Antibody mutations against a Streptomyces RICIN domain-containing protein

An arginine stands out among the acidic side chains of this site on a RICIN domain-containing protein from Streptomyces. It sits on a strand, with loops nearby that carry methionine, proline and aromatic residues. The binder was an antibody Fv, and residues are numbered sequentially along each chain.

Target sequence: MSARSAVRRTTRCLCAVTLGAAATLAAAPQAAAASDAVSPGRYRIVTYSDLCWDSGGAQLTQETCAEENADQVFELMPSYDRVEQRVRTADGECLEVDGFYVHDAIRGQGCDWDSHDQLFRFVSLGNGKYQIKPDAHAGKCADVEYPAAQTDVTSSPCRNSDLAENQQFKLVRMN

Starting antibody: VH: QVQLVQSGAEVKKPGASVKVSCKAFGYTFDDYTIHWVRQAPGQGLEWVGWINPKLGRTNYAQKFQGRVTMTRDTSISTAYMELSRLRSDDTAVYYCARVKVFHKEKIIWGQGTMVTVSS VL: DIQMTQSPSSVSASVGDRVTIACRASESINSNLNWYQQRPGKAPQLLIYAATSLKSGVPSRFSGSGSGTDFTLTINSLQPEDFATYYCQQDFMLPYTFGGGTKLEIK

Folding the sequences together gives this model.
Amino acid sequence: MSARSAVRRTTRCLCAVTLGAAATLAAAPQAAAASDAVSPGRYRIVTYSDLCWDSGGAQLTQETCAEENADQVFELMPSYDRVEQRVRTADGECLEVDGFYVHDAIRGQGCDWDSHDQLFRFVSLGNGKYQIKPDAHAGKCADVEYPAAQTDVTSSPCRNSDLAENQQFKLVRMN
Amino acid sequence: QVQLVQSGAEVKKPGASVKVSCKAFGYTFDDYTIHWVRQAPGQGLEWVGWINPKLGRTNYAQKFQGRVTMTRDTSISTAYMELSRLRSDDTAVYYCARVKVFHKEKIIWGQGTMVTVSS
Amino acid sequence: DIQMTQSPSSVSASVGDRVTIACRASESINSNLNWYQQRPGKAPQLLIYAATSLKSGVPSRFSGSGSGTDFTLTINSLQPEDFATYYCQQDFMLPYTFGGGTKLEIK
Repeated sequence: MSARSAVRRTTRCLCAVTLGAAATLAAAPQAAAASDAVSPGRYRIVTYSDLCWDSGGAQLTQETCAEENADQVFELMPSYDRVEQRVRTADGECLEVDGFYVHDAIRGQGCDWDSHDQLFRFVSLGNGKYQIKPDAHAGKCADVEYPAAQTDVTSSPCRNSDLAENQQFKLVRMN
Repeated sequence: QVQLVQSGAEVKKPGASVKVSCKAFGYTFDDYTIHWVRQAPGQGLEWVGWINPKLGRTNYAQKFQGRVTMTRDTSISTAYMELSRLRSDDTAVYYCARVKVFHKEKIIWGQGTMVTVSS
Repeated sequence: DIQMTQSPSSVSASVGDRVTIACRASESINSNLNWYQQRPGKAPQLLIYAATSLKSGVPSRFSGSGSGTDFTLTINSLQPEDFATYYCQQDFMLPYTFGGGTKLEIK
């Protein structure tokens, strides 16, 4: 109990440690954001129509889920240990939003660690579903307008999440 | 018996072009990316680029941008690498390899194609 | 581009020796590192992928370790067939890049 009798040490140490720790802990929204963020790893991404994101075409689409189809597996890779992540395809490309239109295609491109168009935020909705937001495109969400297979997954204006199931996705961890 | 079989050795003069083929056997050609790697005599390995056979999409190392073209013919399961405006320092063995990022252990290499550039 | 630095560039060793080869990436590549063995006149052959995973059929005397920027290939109890050139390669970001190689020679 001699360490407890150092009240003068505790006061000075607690103030210094508290100020330093409080500053770093106050900045640790990253820790809280990490608990909300999707862990890096390999995933299938399931749409409101119970179809899977598929990188096998010229543009990202939803397709009938097939367990043996590697084009339906996506690797989430962190950038700068932030909540934004790059999404790598089976061919080693990164998903990228191409354009400034209201509805932009998402397609594979060579991974470029300097490109912000290849960064996505995975925002938990608290019900096992996520919004997937292109980082460089404010107000945009990944979107599947129609329930049919071969419908594009686009970057489109975000809608109210409670009403826009077509912008809500389940992430199924592969390994 | 998965394998990649490359075209035969080439001897070229500076300024010419060379086109190396890489024919795939024993697997679904469109399911794997084809990478090209070269090795100058007595030197290390150098990545040249890759082609996604399903879409024909390519990515080249910057050093080769503007001189290399990678193509494929999916009907005969064959990838091609063409290198233009050859120089003596393009003398190397050129390898193709099939790659699947999520199944790295399934890499298969071609036997290599010697390209010699001399005056 | 992510630069890969291998050391040493060559090493002389005897059968039965333990050899360690280092590979350093200029940026973090997490565990996206492969090790290849190349015998003279042959295509490279994969030994280890994902920094530590031994390819099926590769002898257990080979092991890989490391993550981030610093990686090591270790060969325990060298055999005559291990005298070859070894390359590391990152497959994290395009362009994929190789280390300069380490030639392992019989002493």

All structures and effects were computed, and none was confirmed by experiment. At the start, heavy-chain CDR3 and the light chain met at that arginine, target Arg88, while heavy-chain CDR2 faced target Asp71, Asp91 and Glu93. Each candidate was compared with the parent sequence, meaning the best design up to that point.

Light-chain Tyr96Trp, in CDR3, lowered predicted affinity. The tyrosine had only grazed target Arg88 and Gly92. The larger ring may have been hard to accommodate, but the candidate gave no reliable structure to check.

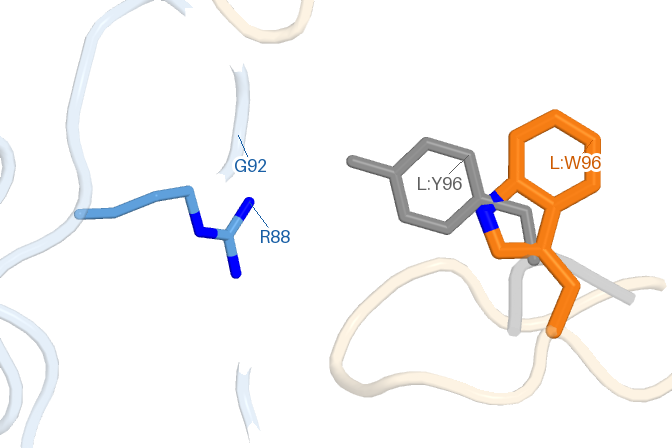
Light-chain Tyr96Trp, with the old side chain in gray, the new one in orange, and target Arg88 and Gly92 in blue. Only one of the repeated predictions is pictured each time, with dashes for its possible hydrogen bonds; the text goes by what most predictions agree on, which may be fewer bonds.

With heavy-chain Thr33Val/Lys54Tyr, computed binding went down sharply. Thr33 in CDR1 had scarcely reached target Asp91, whereas Lys54 in CDR2 had formed a salt bridge with target Asp71. Losing that charge pair was a plausible cause, although the new complex was uncertain and the two mutations could not be separated.

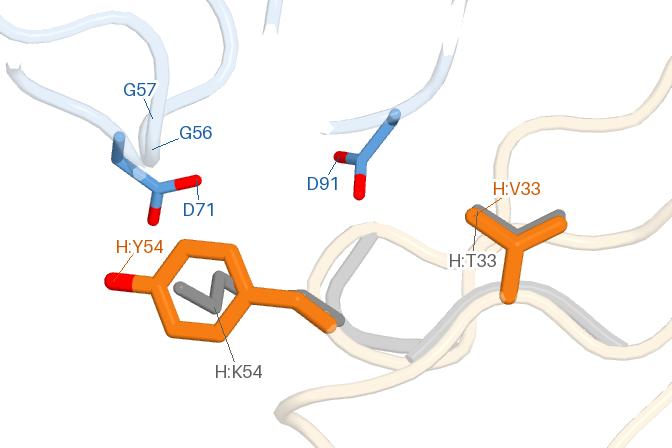
Heavy-chain Thr33Val/Lys54Tyr laid onto the parent's pose, with target Gly56, Gly57, Asp71 and Asp91.

Heavy-chain Lys100Glu, in CDR3, was predicted to impair binding severely. The lysine had rested against target Ala90, and the candidate could not be placed with confidence. Reversing the charge may have brought repulsion from neighboring target Asp91.

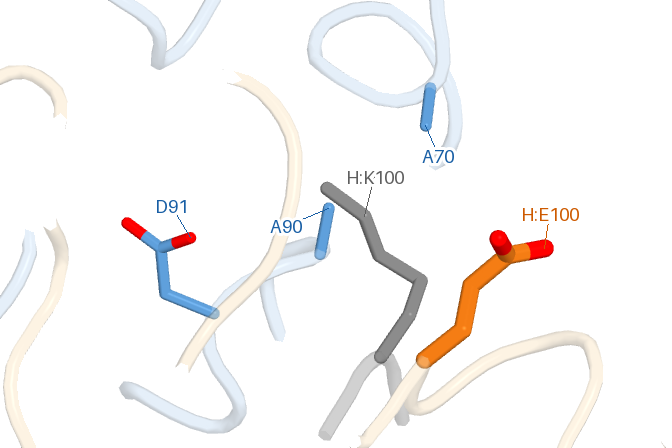
Heavy-chain Lys100Glu with target Ala70, Ala90 and Asp91.

Light-chain Asn30Phe, in CDR1, gave much higher predicted affinity. The asparagine had made no consistent contact, but the phenylalanine lay against target Pro78, Ser79 and Tyr80. Proline and tyrosine offer good surfaces for an aromatic ring, which probably explained the gain. Light-chain Met93 also reached target Asp112, and this candidate became the parent sequence.

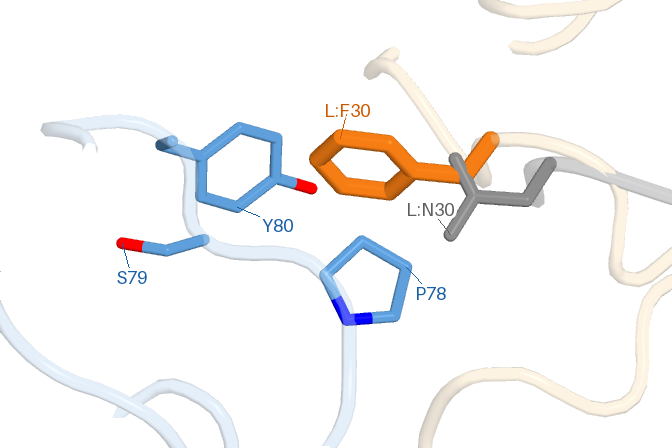
Light-chain Asn30Phe with target Pro78, Ser79 and Tyr80.

Heavy-chain Thr33Ser left computed binding about level and was not kept. In this parent, the threonine hydrogen-bonded to the backbone of target Asp91, which serine only brushed. A new bond from heavy-chain Asn59 to the backbone of target Gly110 may have offset the loss.

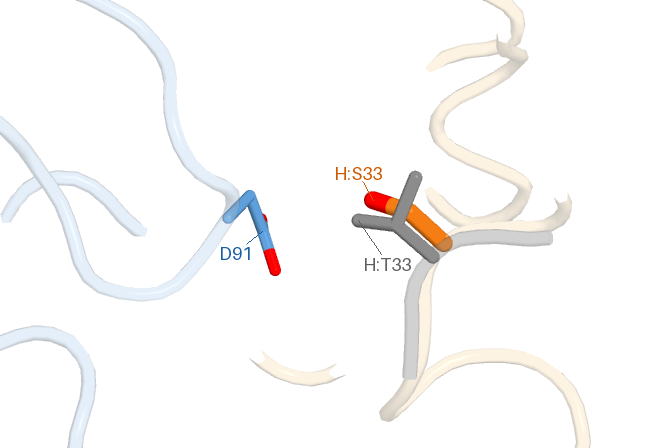
Heavy-chain Thr33Ser with target Asp91.

Light-chain Phe92Trp, in CDR3, was expected to reduce affinity. Tryptophan preserved the packing against target Met77 and Tyr80, reached Pro78 and added a hydrogen bond to Tyr80. These contacts did not explain the decline, and phenylalanine stayed.

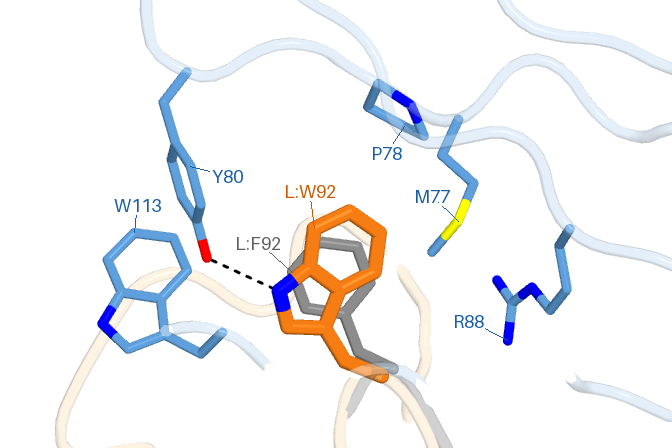
Light-chain Phe92Trp with target Met77, Pro78, Tyr80, Arg88 and Trp113.

Computed binding went up with light-chain Asn32Tyr, in CDR1. The asparagine had hydrogen-bonded to target Arg88. Tyrosine bonded to target Glu75 instead and packed against Glu75, Met77, Pro78 and Arg88, suggesting that a ring with a polar tip suited this partly charged, partly nonpolar patch. In the heavy chain, Leu55 reached target Ala58 and Asn59 bonded to the target Gly110 backbone, while Val101 lost contact with target Arg88. The mutation joined Phe30 in the parent sequence.

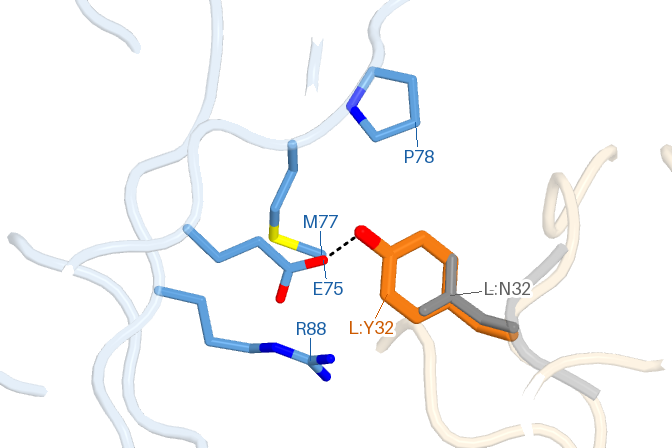
Light-chain Asn32Tyr with target Glu75, Met77, Pro78 and Arg88.

Predicted affinity was far lower with light-chain Tyr96Lys. A glancing contact gave way to a positive charge near target Arg88, a likely source of repulsion, and light-chain Met93 lost touch with target Asp112. Taken with the tryptophan result, this suggested that both size and charge mattered here.

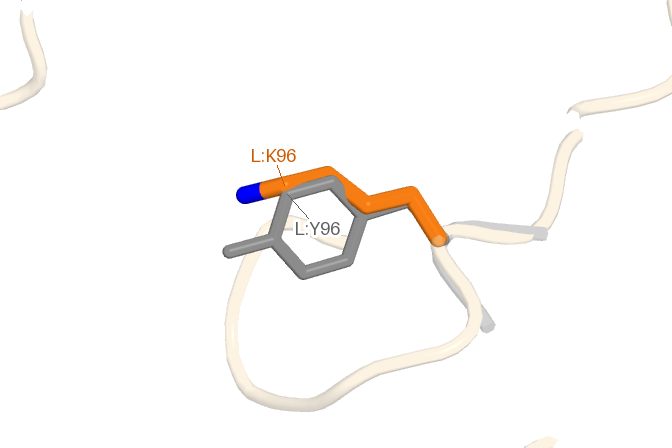
Light-chain Tyr96Lys, with the parent laid onto the new pose and no target residue near enough to draw.

Heavy-chain Asp31His/Val101Met made little difference to predicted affinity. Position 31, in CDR1, remained at the fringe of target Asp91. In CDR3, methionine kept valine's backbone hydrogen bond to target Ala90 and its packing against Gly92. It also reached target Arg88, but light-chain Tyr32 lost that contact, one of several exchanges that may have balanced out. Neither mutation was kept.

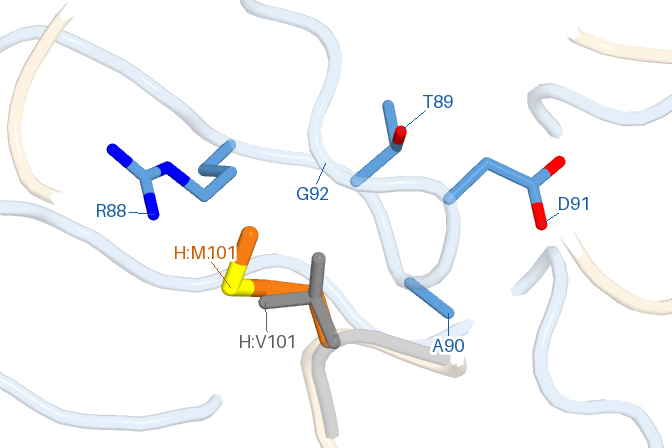
Heavy-chain Val101Met with target Arg88 through Gly92.

Heavy-chain Asp31Glu left computed binding essentially unchanged and was set aside. The longer acid still hardly reached target Asp91, consistent with a position that contributed little.

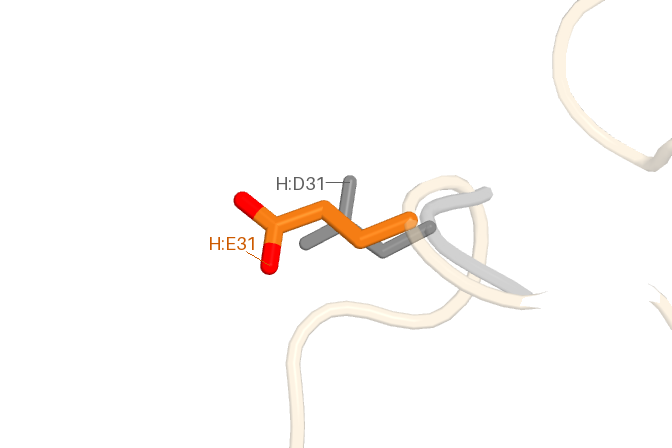
Heavy-chain Asp31Glu, with no target residue near enough to draw.

Heavy-chain Val101Thr/light-chain Tyr32Ile was expected to reduce affinity greatly, and no dependable complex emerged. Threonine put a hydroxyl where valine had met target Gly92, while the isoleucine side chain could not reproduce tyrosine's hydrogen bond to target Glu75. Either change, or both, could have been responsible.

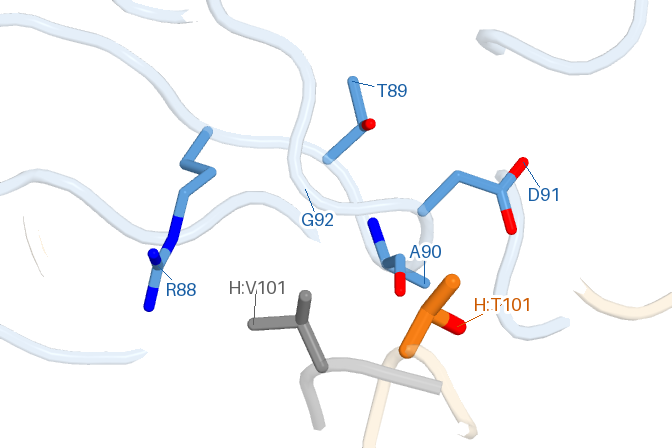
Heavy-chain Val101Thr laid onto the parent's pose, with target Arg88 through Gly92.

With light-chain Phe92Ile, predicted affinity held about steady. In this parent the phenylalanine touched target Met77 and Trp113. Isoleucine retained only Met77, while light-chain Glu27 picked up Trp113 and heavy-chain CDR2 lost contacts with target Ala58 and Gly108. A smaller hydrophobic side chain apparently sufficed, but the parent sequence remained as it was.

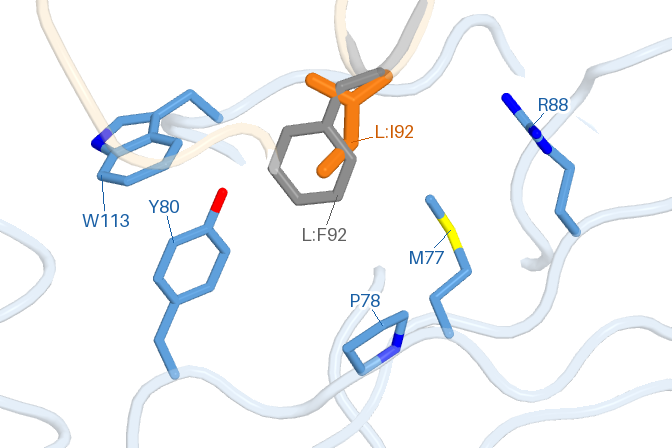
Light-chain Phe92Ile with target Met77, Pro78, Tyr80, Arg88 and Trp113.

Heavy-chain Phe102Asp, in CDR3, scarcely moved computed binding. The ring had nestled among target Arg42, Val73, Phe74, Glu75, Thr89 and Ala90. Aspartate gave up most of that packing but formed a salt bridge with Arg42 and a backbone hydrogen bond with Ala90, and neighboring heavy-chain Val101 packed more widely. These gains seemed to compensate for the ring, without displacing the parent sequence.

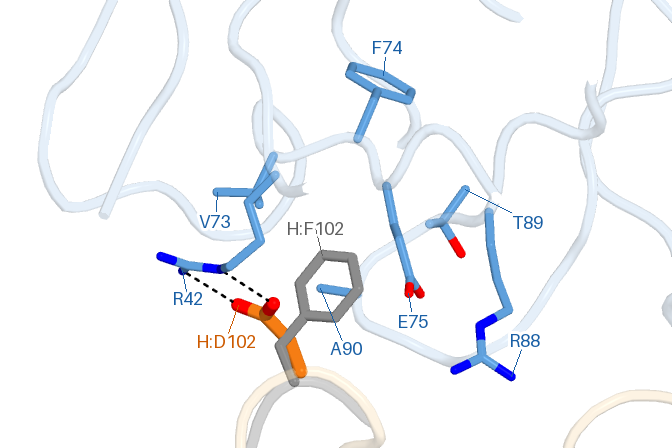
Heavy-chain Phe102Asp with target Arg42, Val73 through Glu75, and Arg88 through Ala90.

Heavy-chain Val101Gln/Phe102Tyr was predicted to bind about as well as the parent sequence. Glutamine kept the backbone bond to target Ala90 and added packing there and at Arg88, which light-chain Tyr32 released. The new tyrosine retained most ring contacts and hydrogen-bonded to the target backbone. Such bonds may only have repaid the cost of taking polar groups out of water, and the pair was not adopted.

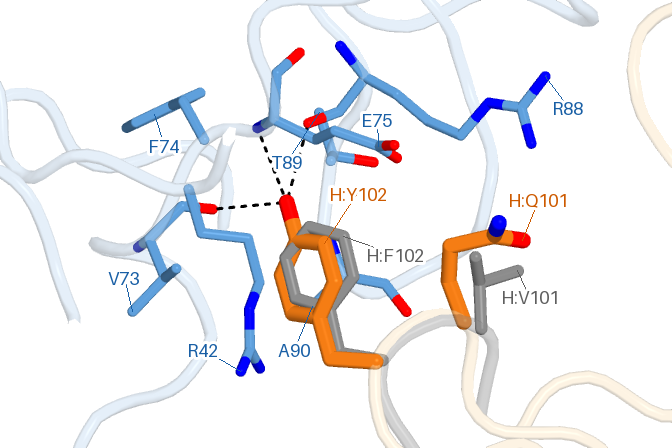
Heavy-chain Val101Gln/Phe102Tyr with target Arg42, Val73 through Glu75, and Arg88 through Ala90.

Light-chain Ser28Trp, in CDR1, had no clear effect on predicted affinity. Serine had skimmed target Tyr80, whereas tryptophan leaned against it and bonded to it through its own backbone. The contacts did not reveal why this brought no gain, and serine stayed.

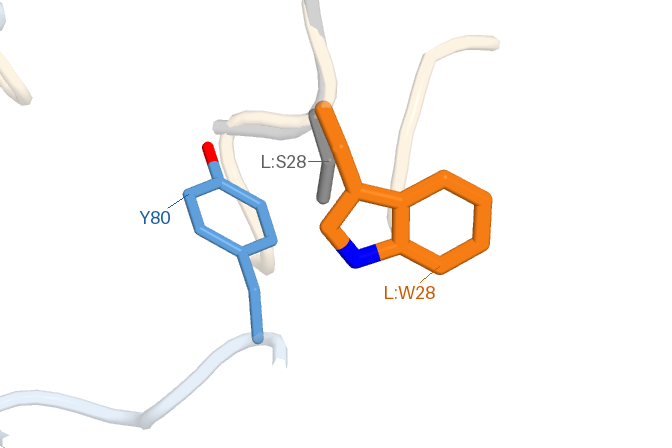
Light-chain Ser28Trp with target Tyr80.

Heavy-chain Thr33Lys sent computed binding steeply down. Lysine packed against target Asp91 and bonded to its backbone, where threonine now made only marginal contact. However, heavy-chain Trp50, Asn59 and Lys100 lost contacts with target Gly92, Gly110 and Ala90, respectively, although others formed. Since serine had been tolerated, the long, charged side chain may have disturbed its neighbors despite facing an acid.

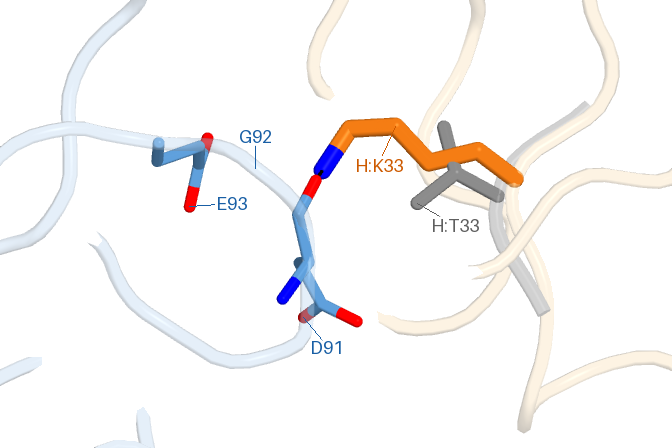
Heavy-chain Thr33Lys with target Asp91, Gly92 and Glu93.

Heavy-chain Val101Trp/light-chain Leu94Asp was expected to enhance affinity. Tryptophan preserved valine's contacts, added packing against target Arg88 and Ala90, and hydrogen-bonded to target Glu75. In light-chain CDR3, aspartate kept leucine's contact with target Gly110 and its backbone bond to Cys111. Among other gains and losses, heavy-chain Asn52 acquired a hydrogen bond to target Glu93. The broad indole ring and its hydrogen-bond donor plausibly suited the arginine and glutamate, but neither mutation was tested alone. Both were carried forward.

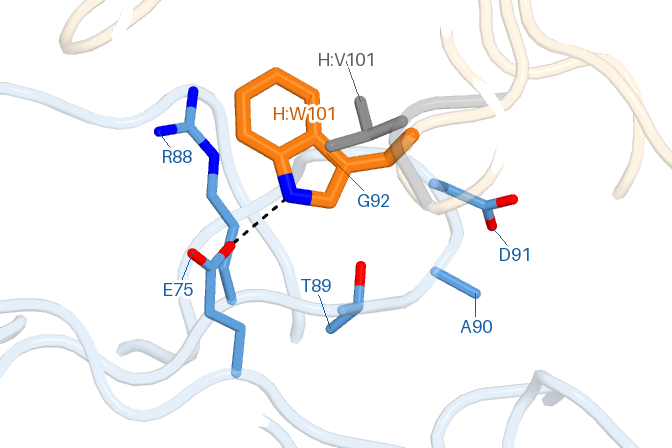
Heavy-chain Val101Trp with target Glu75 and Arg88 through Gly92.

The best design overall combined heavy-chain Val101Trp with light-chain Asn30Phe/Asn32Tyr/Leu94Asp. Its predicted affinity was far higher than that of the starting antibody, and its interface was modelled with confidence.

Final antibody: VH: QVQLVQSGAEVKKPGASVKVSCKAFGYTFDDYTIHWVRQAPGQGLEWVGWINPKLGRTNYAQKFQGRVTMTRDTSISTAYMELSRLRSDDTAVYYCARVKWFHKEKIIWGQGTMVTVSS VL: DIQMTQSPSSVSASVGDRVTIACRASESIFSYLNWYQQRPGKAPQLLIYAATSLKSGVPSRFSGSGSGTDFTLTINSLQPEDFATYYCQQDFMDPYTFGGGTKLEIK

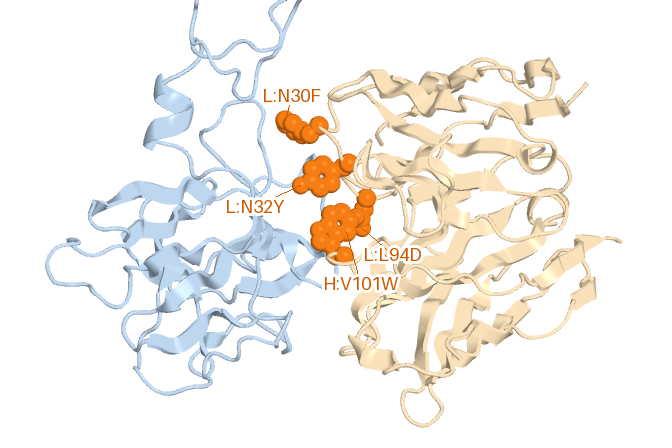
The whole final complex, with the target in pale blue, the antibody in pale orange, and side chains that differ from the start as orange spheres.

For this target, the predictions favored aromatic side chains in light-chain CDR1: phenylalanine at 30 against target Pro78 through Tyr80, and tyrosine at 32 to combine packing with a bond to target Glu75. They also favored heavy-chain Trp101 beside target Arg88, at least when paired with light-chain Asp94. Heavy-chain 102 accepted either a ring or an acid facing target Arg42, and light-chain 92 accepted phenylalanine or isoleucine against target Met77. The variants at heavy-chain 31 and light-chain 28 mattered little.

The predictions also supported keeping heavy-chain Lys100, a small hydroxyl side chain at heavy-chain 33 and, less certainly, the salt bridges from heavy-chain Lys54 and Arg57 to the target's acids. They disfavored tryptophan at light-chain 92 or 96, lysine at heavy-chain 33 or light-chain 96, and glutamate at heavy-chain 100.